Q: What surface of the target does this binder cover? The target is uridine kinase from Limosilactobacillus reuteri, and the design is a 63-residue minibinder.

Target sequence: MSIQQNKRPVVIGVTGGSGSGKTTVSNKIYDQLHGQAIQIINQDTYYNDQSDMTMDERKAVNYDHPLAFDTDFLIKQLTDLRSNKAIEMPVYDYTQYTRSDKTVHVEPTDVIILEGILILDDERLRDLMDIKVYVDTDDDIRIIRRIQRDMVERGRSLDSIITQYLATVKPMYHQFVEPTKRYADIIVPEGGENQVAIDLLSTKIRDILVKRGHTELR

Starting binder: QDPFENYPPSSEDDKSPAAKLFLKIFGKRGRFSVKEFLKEYKNNEDFRKLFKSYGLNFDDKLQ

A: It mainly covers a helical, hydrophobic patch formed by target I141, I143, I144, I147, M151, L158, I162 and Y165, bordered by the acidic D138, D140 and D159. All structures and outcomes here come from computation, with nothing measured experimentally. Each candidate is built on and compared with the reference, the best design so far.

Q: Do Q to M at position 1 and G to L at position 30 impair binding?

A: No; predicted binding is left intact, and the reference stays. Both loop positions previously only graze the target. In a shifted pose, M1 meets target D44 and Y94, and L30 covers target M151 and V152, but binder E5 loses its salt bridge to target R154.

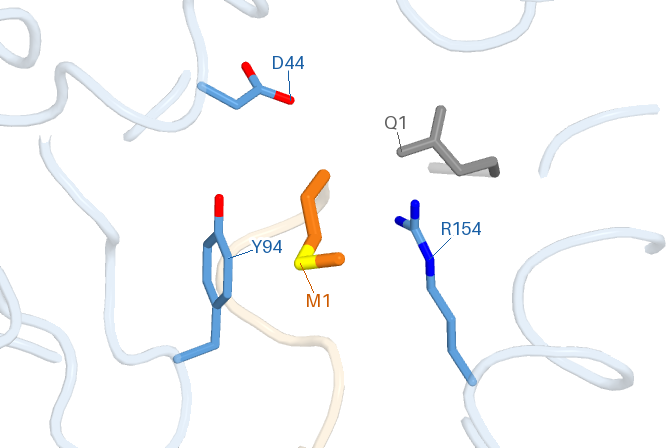
Q to M at position 1, old side chain gray and new orange, with target D44, Y94 and R154 in blue. Here and below, any dashes link polar atoms that lie close in one sampled model; only those that persist from model to model count as bonds in the text.

Q: Which way does affinity move with E to D at position 5 and F to M at position 51?

A: Nowhere much, as predicted, so neither is kept. The shorter loop acid trades its salt bridge with target R154 for one with R156. In helix 3, methionine gives up the ring's contacts with target I147 and I162.

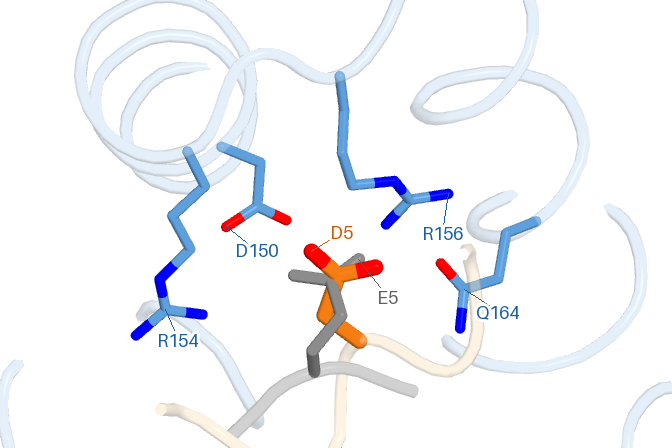
E to D at position 5, with target D150, R154, R156 and Q164.

Q: Is binding worse or better with V to N at position 34 and K to Y at position 61?

A: Worse, by prediction, and both are dropped. Position 34 in helix 2 still meets the hydrophobic target I144, now with a polar amide. Loop position 61 exchanges salt bridges with target D138 and D140 for a hydrogen bond to D138. Either could be costly.

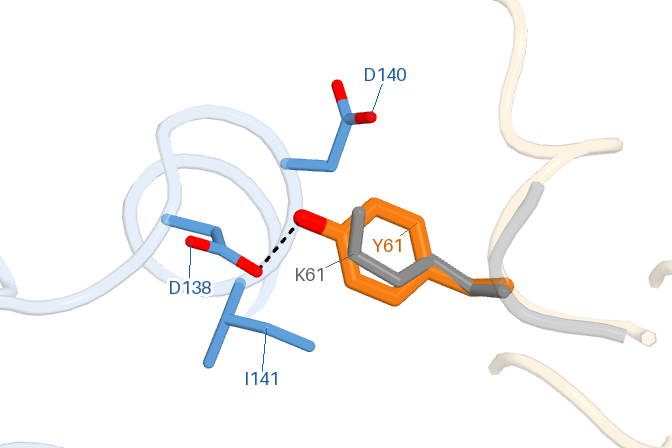
K to Y at position 61, with target D138, D140 and I141.

Q: Should Q to N at position 1 with D to W at position 14 be avoided?

A: Not necessarily; the pair is predicted to be neutral, though it is not kept. N1 makes backbone hydrogen bonds to target D44 and Y47, while tryptophan forfeits the loop aspartate's bonds to target S157, L158 and D159.

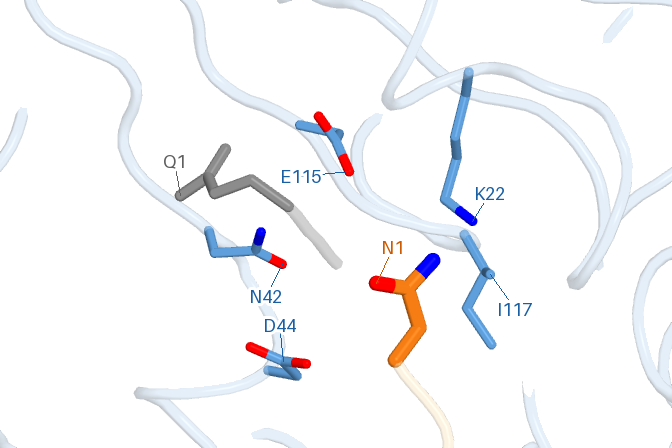
Q to N at position 1, with target K22, N42, D44 and E115.

Q: If the reference acquires P to Y at position 3 and K to R at position 61, where does binding move?

A: Upward, the predictions say, and this becomes the reference. Proline only brushes target R154, whereas Y3 rests against target Y94. R61 preserves the salt bridges to target D138 and D140. Neither mutation can be credited alone.

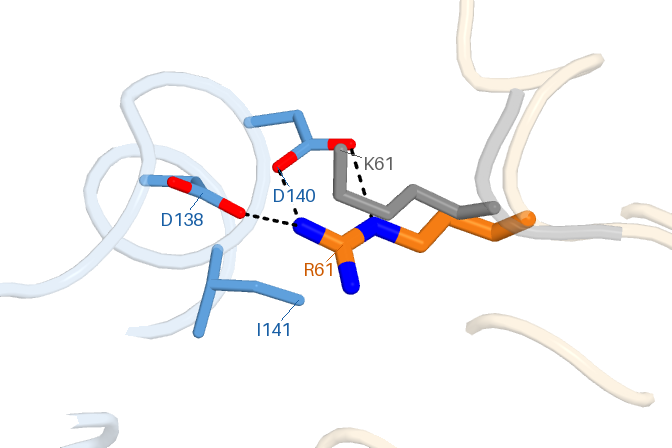
K to R at position 61, with target D138, D140 and I141.

Q: Is binding impaired by F to Y at position 4, A to S at 18, L to I at 21 and I to V at 25?

A: No; modelled binding holds, as does the reference. Position 4 leaves target Y47 and Y63 and hydrogen-bonds to target E153 and R154. In helix 1, position 18 loses target L158, while 21 and 25 remain off the interface.

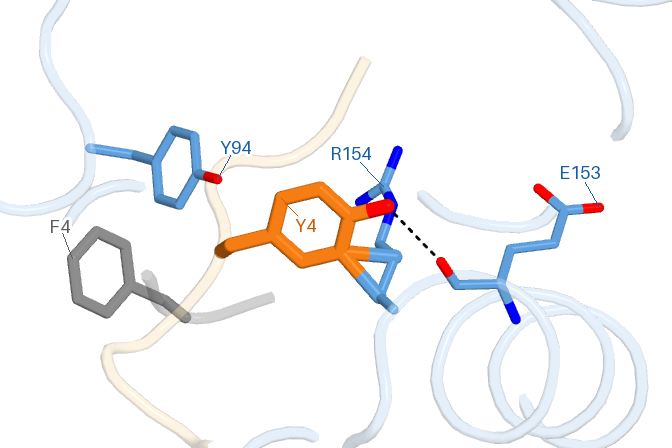
F to Y at position 4, with target Y94, E153 and R154.

Q: Where does affinity go with F to Y at position 4, F to M at 22, L to R at 23 and D to K at 60?

A: Predicted affinity goes upward, and all four enter the reference. The contacts explain little: Y4 loosens from the target's tyrosines, M22 keeps target M151 but loses I147, and R23 has no lasting partner. K60 only skirts target D138 and D140, though its positive charge may suit them.

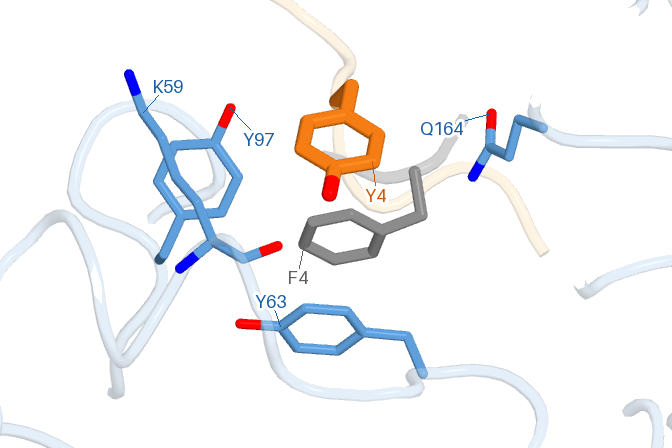
F to Y at position 4, with target K59, Y63, Y97 and Q164.

Q: Is binding better or worse with Y to P at position 3, Y to D at 4 and E to P at 5?

A: Neither, by prediction, so the reference stands. Position 3 leaves target Y47, Y63 and Y94 for R149 and R154. Positions 4 and 5, previously loose, gain a salt bridge to target K22 and contacts with target S18 and R149, respectively. This loop seems able to swap partners.

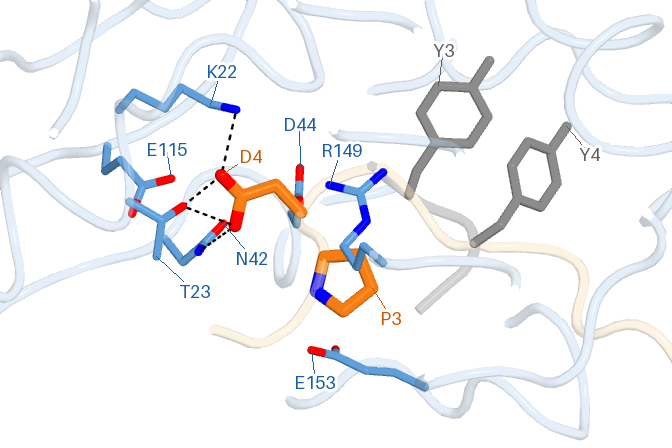
Y to D at position 4 and Y to P at position 3, with target K22, T23, N42 and R149.

Q: Should I avoid combining N to I at position 6, S to Y at 11 and V to W at 34?

A: Yes, computed binding drops, and none is kept. Position 6 moves from target T95 to K59, Y11 reaches target M151, and W34 touches target I141 as well as I144. However, the pose shifts and binder F32 loses its backbone hydrogen bond to target Q148, so the added bulk may unseat the binder.

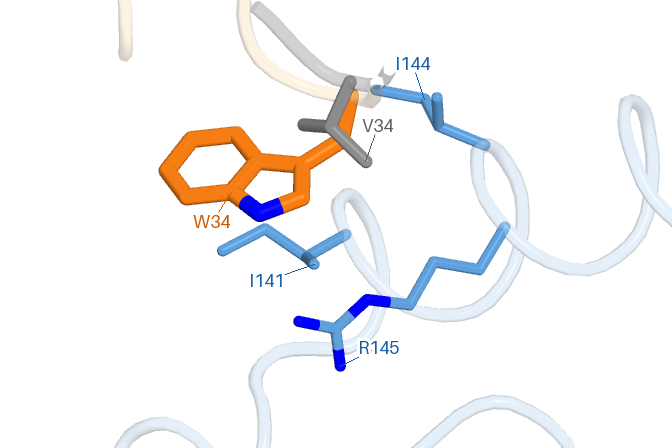
V to W at position 34, with target I141, I144 and R145.

Q: Suppose the reference takes S to T at position 33 and Y to K at position 54. Where does binding go?

A: Probably nowhere; the prediction is flat and the reference unchanged. Position 33 still just grazes target Q148. K54 in helix 3 keeps tyrosine's contact with target I162 and adds a salt bridge to target D159, with no evident net benefit.

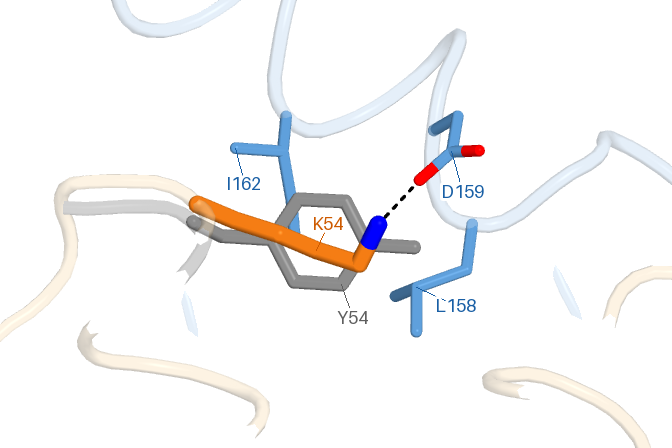
Y to K at position 54, with target L158, D159 and I162.

Q: Do G to L at position 30, S to T at 33 and Y to K at 54 together impair binding?

A: No, they improve predicted binding, and all three join the reference. K54 again pairs with target D159, T33 sits free, and L30 covers target M151 and V152, which glycine has no side chain to do. Only leucine separates this from the previous candidate, suggesting that its hydrophobic contact helps. Context seems to matter, since it is neutral alongside binder M1.

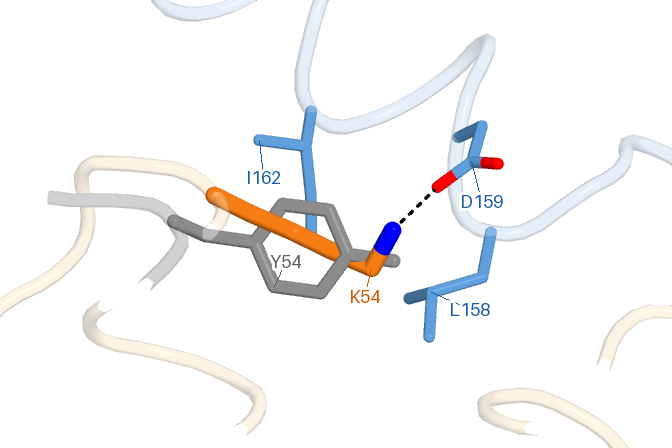
Y to K at position 54, beside target L158, D159 and I162.

Q: Which direction does affinity take with Y to P at position 3, V to N at 34, K to Q at 42 and K to D at 60?

A: Downward in the predictions, so the reference stays. P3 gains contacts among the target's tyrosines, and position 42 remains off the interface. Likelier causes are N34, which loses target I144, and D60, which puts a negative charge near target D140.

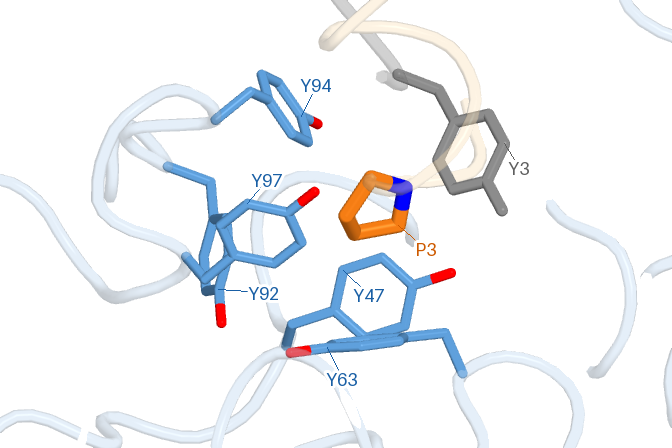
Y to P at position 3, with target Y47, Y63, Y94 and Y97.

Q: Is binding worse or better with N to D at position 6, F to L at 47 and R to Y at 61?

A: Neither; it is computed as about unchanged, and none is kept. Y61 loses the salt bridges to target D138 and D140. Position 6, formerly loose, gains one with target K59 and hydrogen-bonds to target Y97, perhaps compensating. Position 47 has no steady contact either way.

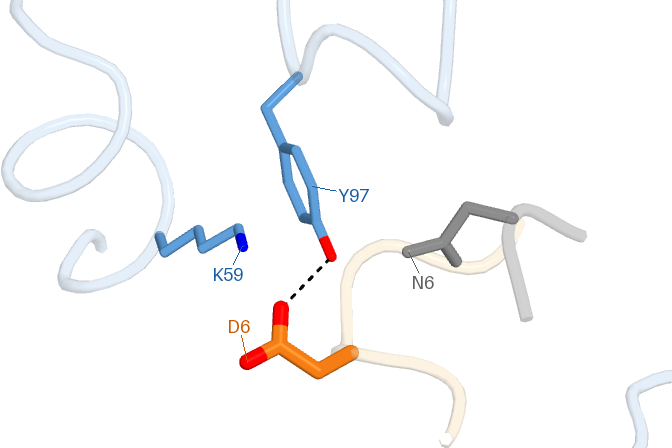
N to D at position 6, with target K59 and Y97.

Q: Should Y to R at position 4 with F to Y at position 51 be avoided?

A: Not necessarily; it is modelled as neutral, leaving the reference in place. R4 retains target Y94 but brings like charge near target R154. Y51 keeps the ring's contacts with target L158 and I162 and adds I147.

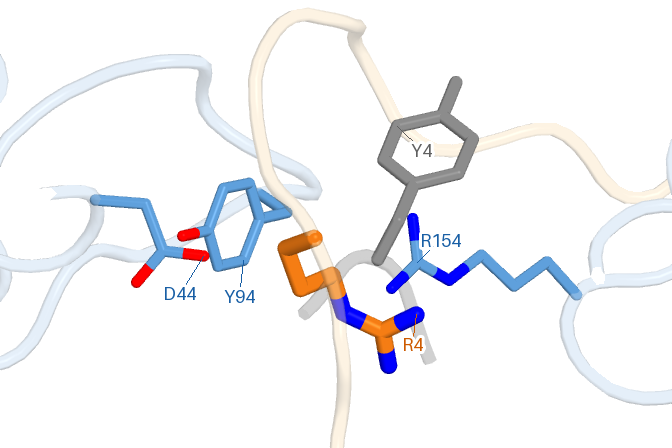
Y to R at position 4, with target D44, Y94 and R154.

Q: If the reference acquires D to T at position 14, L to M at 38 and K to N at 60, how does binding move?

A: Downward is the expectation, and all are dropped. T14 loses target S157 and the hydrogen bond to target L158's backbone. M38 still meets target I144, and position 60 stays marginal, but binder R61 loses its salt bridge to target D140. The cause is not isolated.

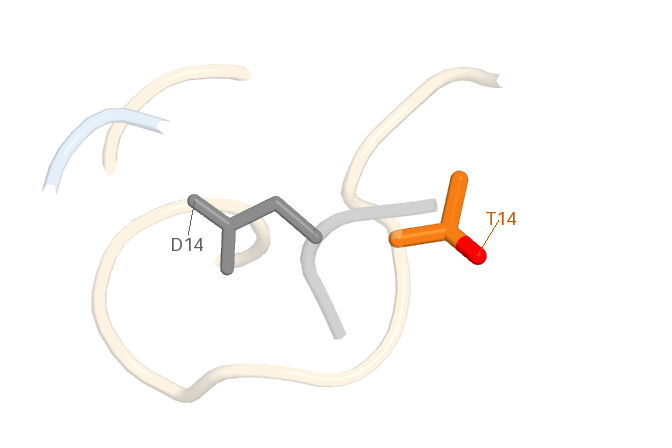
D to T at position 14, with no target residue near enough to draw.

Q: Do Q to S at position 1, E to Y at 5, N to H at 6 and F to M at 51 impair binding?

A: No; predicted binding is intact, and the reference remains. Three loosely engaged positions find partners: S1 bonds to target D44 and R154, Y5 nestles among the target's tyrosines, and H6 bonds to target D64. Possibly offsetting this, M51 loses target I162, and binder L56 loses target Y165 and L166.

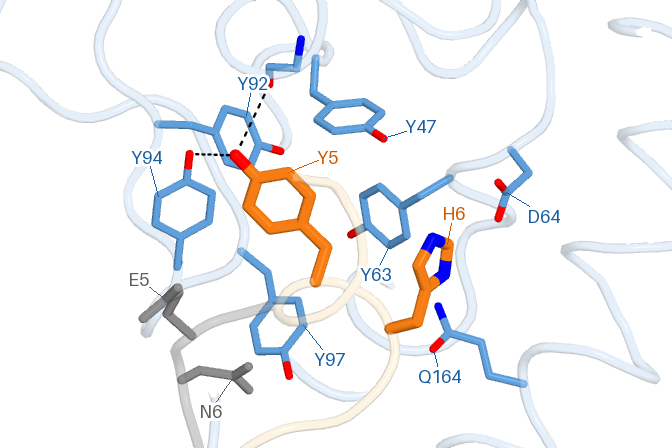
E to Y at position 5 and N to H at position 6, with target Y47, Y63, D64 and Y94.

Q: Which way does affinity move with Q to K at position 1, A to L at 19, L to M at 56 and R to Y at 61?

A: Downward, by prediction, so none is kept. Positions 1 and 19 make little contact before or after, and M56 keeps leucine's partners. Y61 gives up its position's salt bridges, and binder D14 loses target S157 and L158 as the pose shifts; both may contribute.

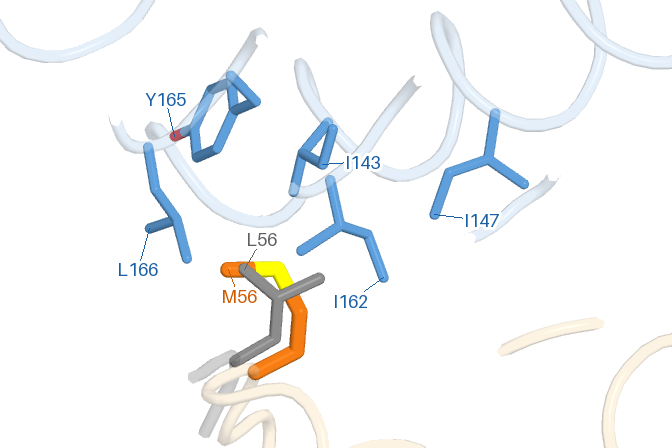
L to M at position 56, with target I143, I162, Y165 and L166.

Q: Which design comes out best overall?

A: The current reference, whose predicted binding is far better than the start's, with a confidently modelled interface. It carries the new residues Y3, Y4, M22, R23, L30, T33, K54, K60 and R61.

Final binder: QDYYENYPPSSEDDKSPAAKLMRKIFGKRLRFTVKEFLKEYKNNEDFRKLFKSKGLNFDKRLQ

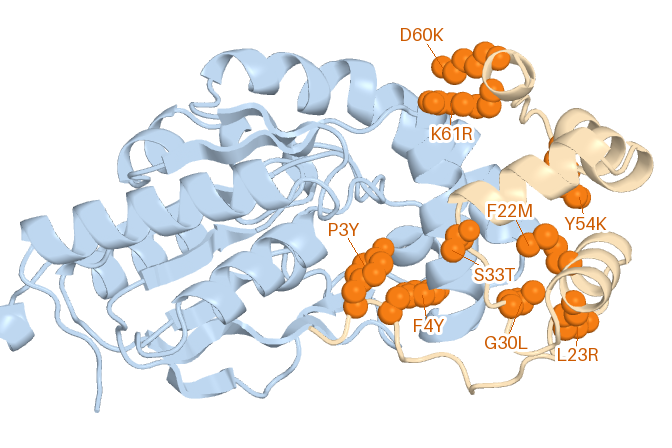
The final complex, target pale blue and binder pale orange, with side chains that differ from the start as orange spheres.

Q: So what does this target want from a binder?

A: The predictions favor hydrophobic cover for its helices: binder V34, F37, L38 and F58 around target I144, binder F51 and L56 around target I162, and binder M22 and L30 over target M151. At the rim they favor positive charge, with binder R61 facing target D138 and D140 and binder K60 nearby; either lysine or tyrosine at 54 suits target D159. Hydrogen bonds link binder F32's backbone to target Q148 and binder D14 to target L158's backbone, although one candidate loses D14 without penalty.

They lean against asparagine or tryptophan at 34, removing the lysine at 60 and, less consistently, tyrosine at 61, though each is seen only alongside other mutations. The binder's first six residues change partners readily, and extra contacts there seldom bring better predicted binding.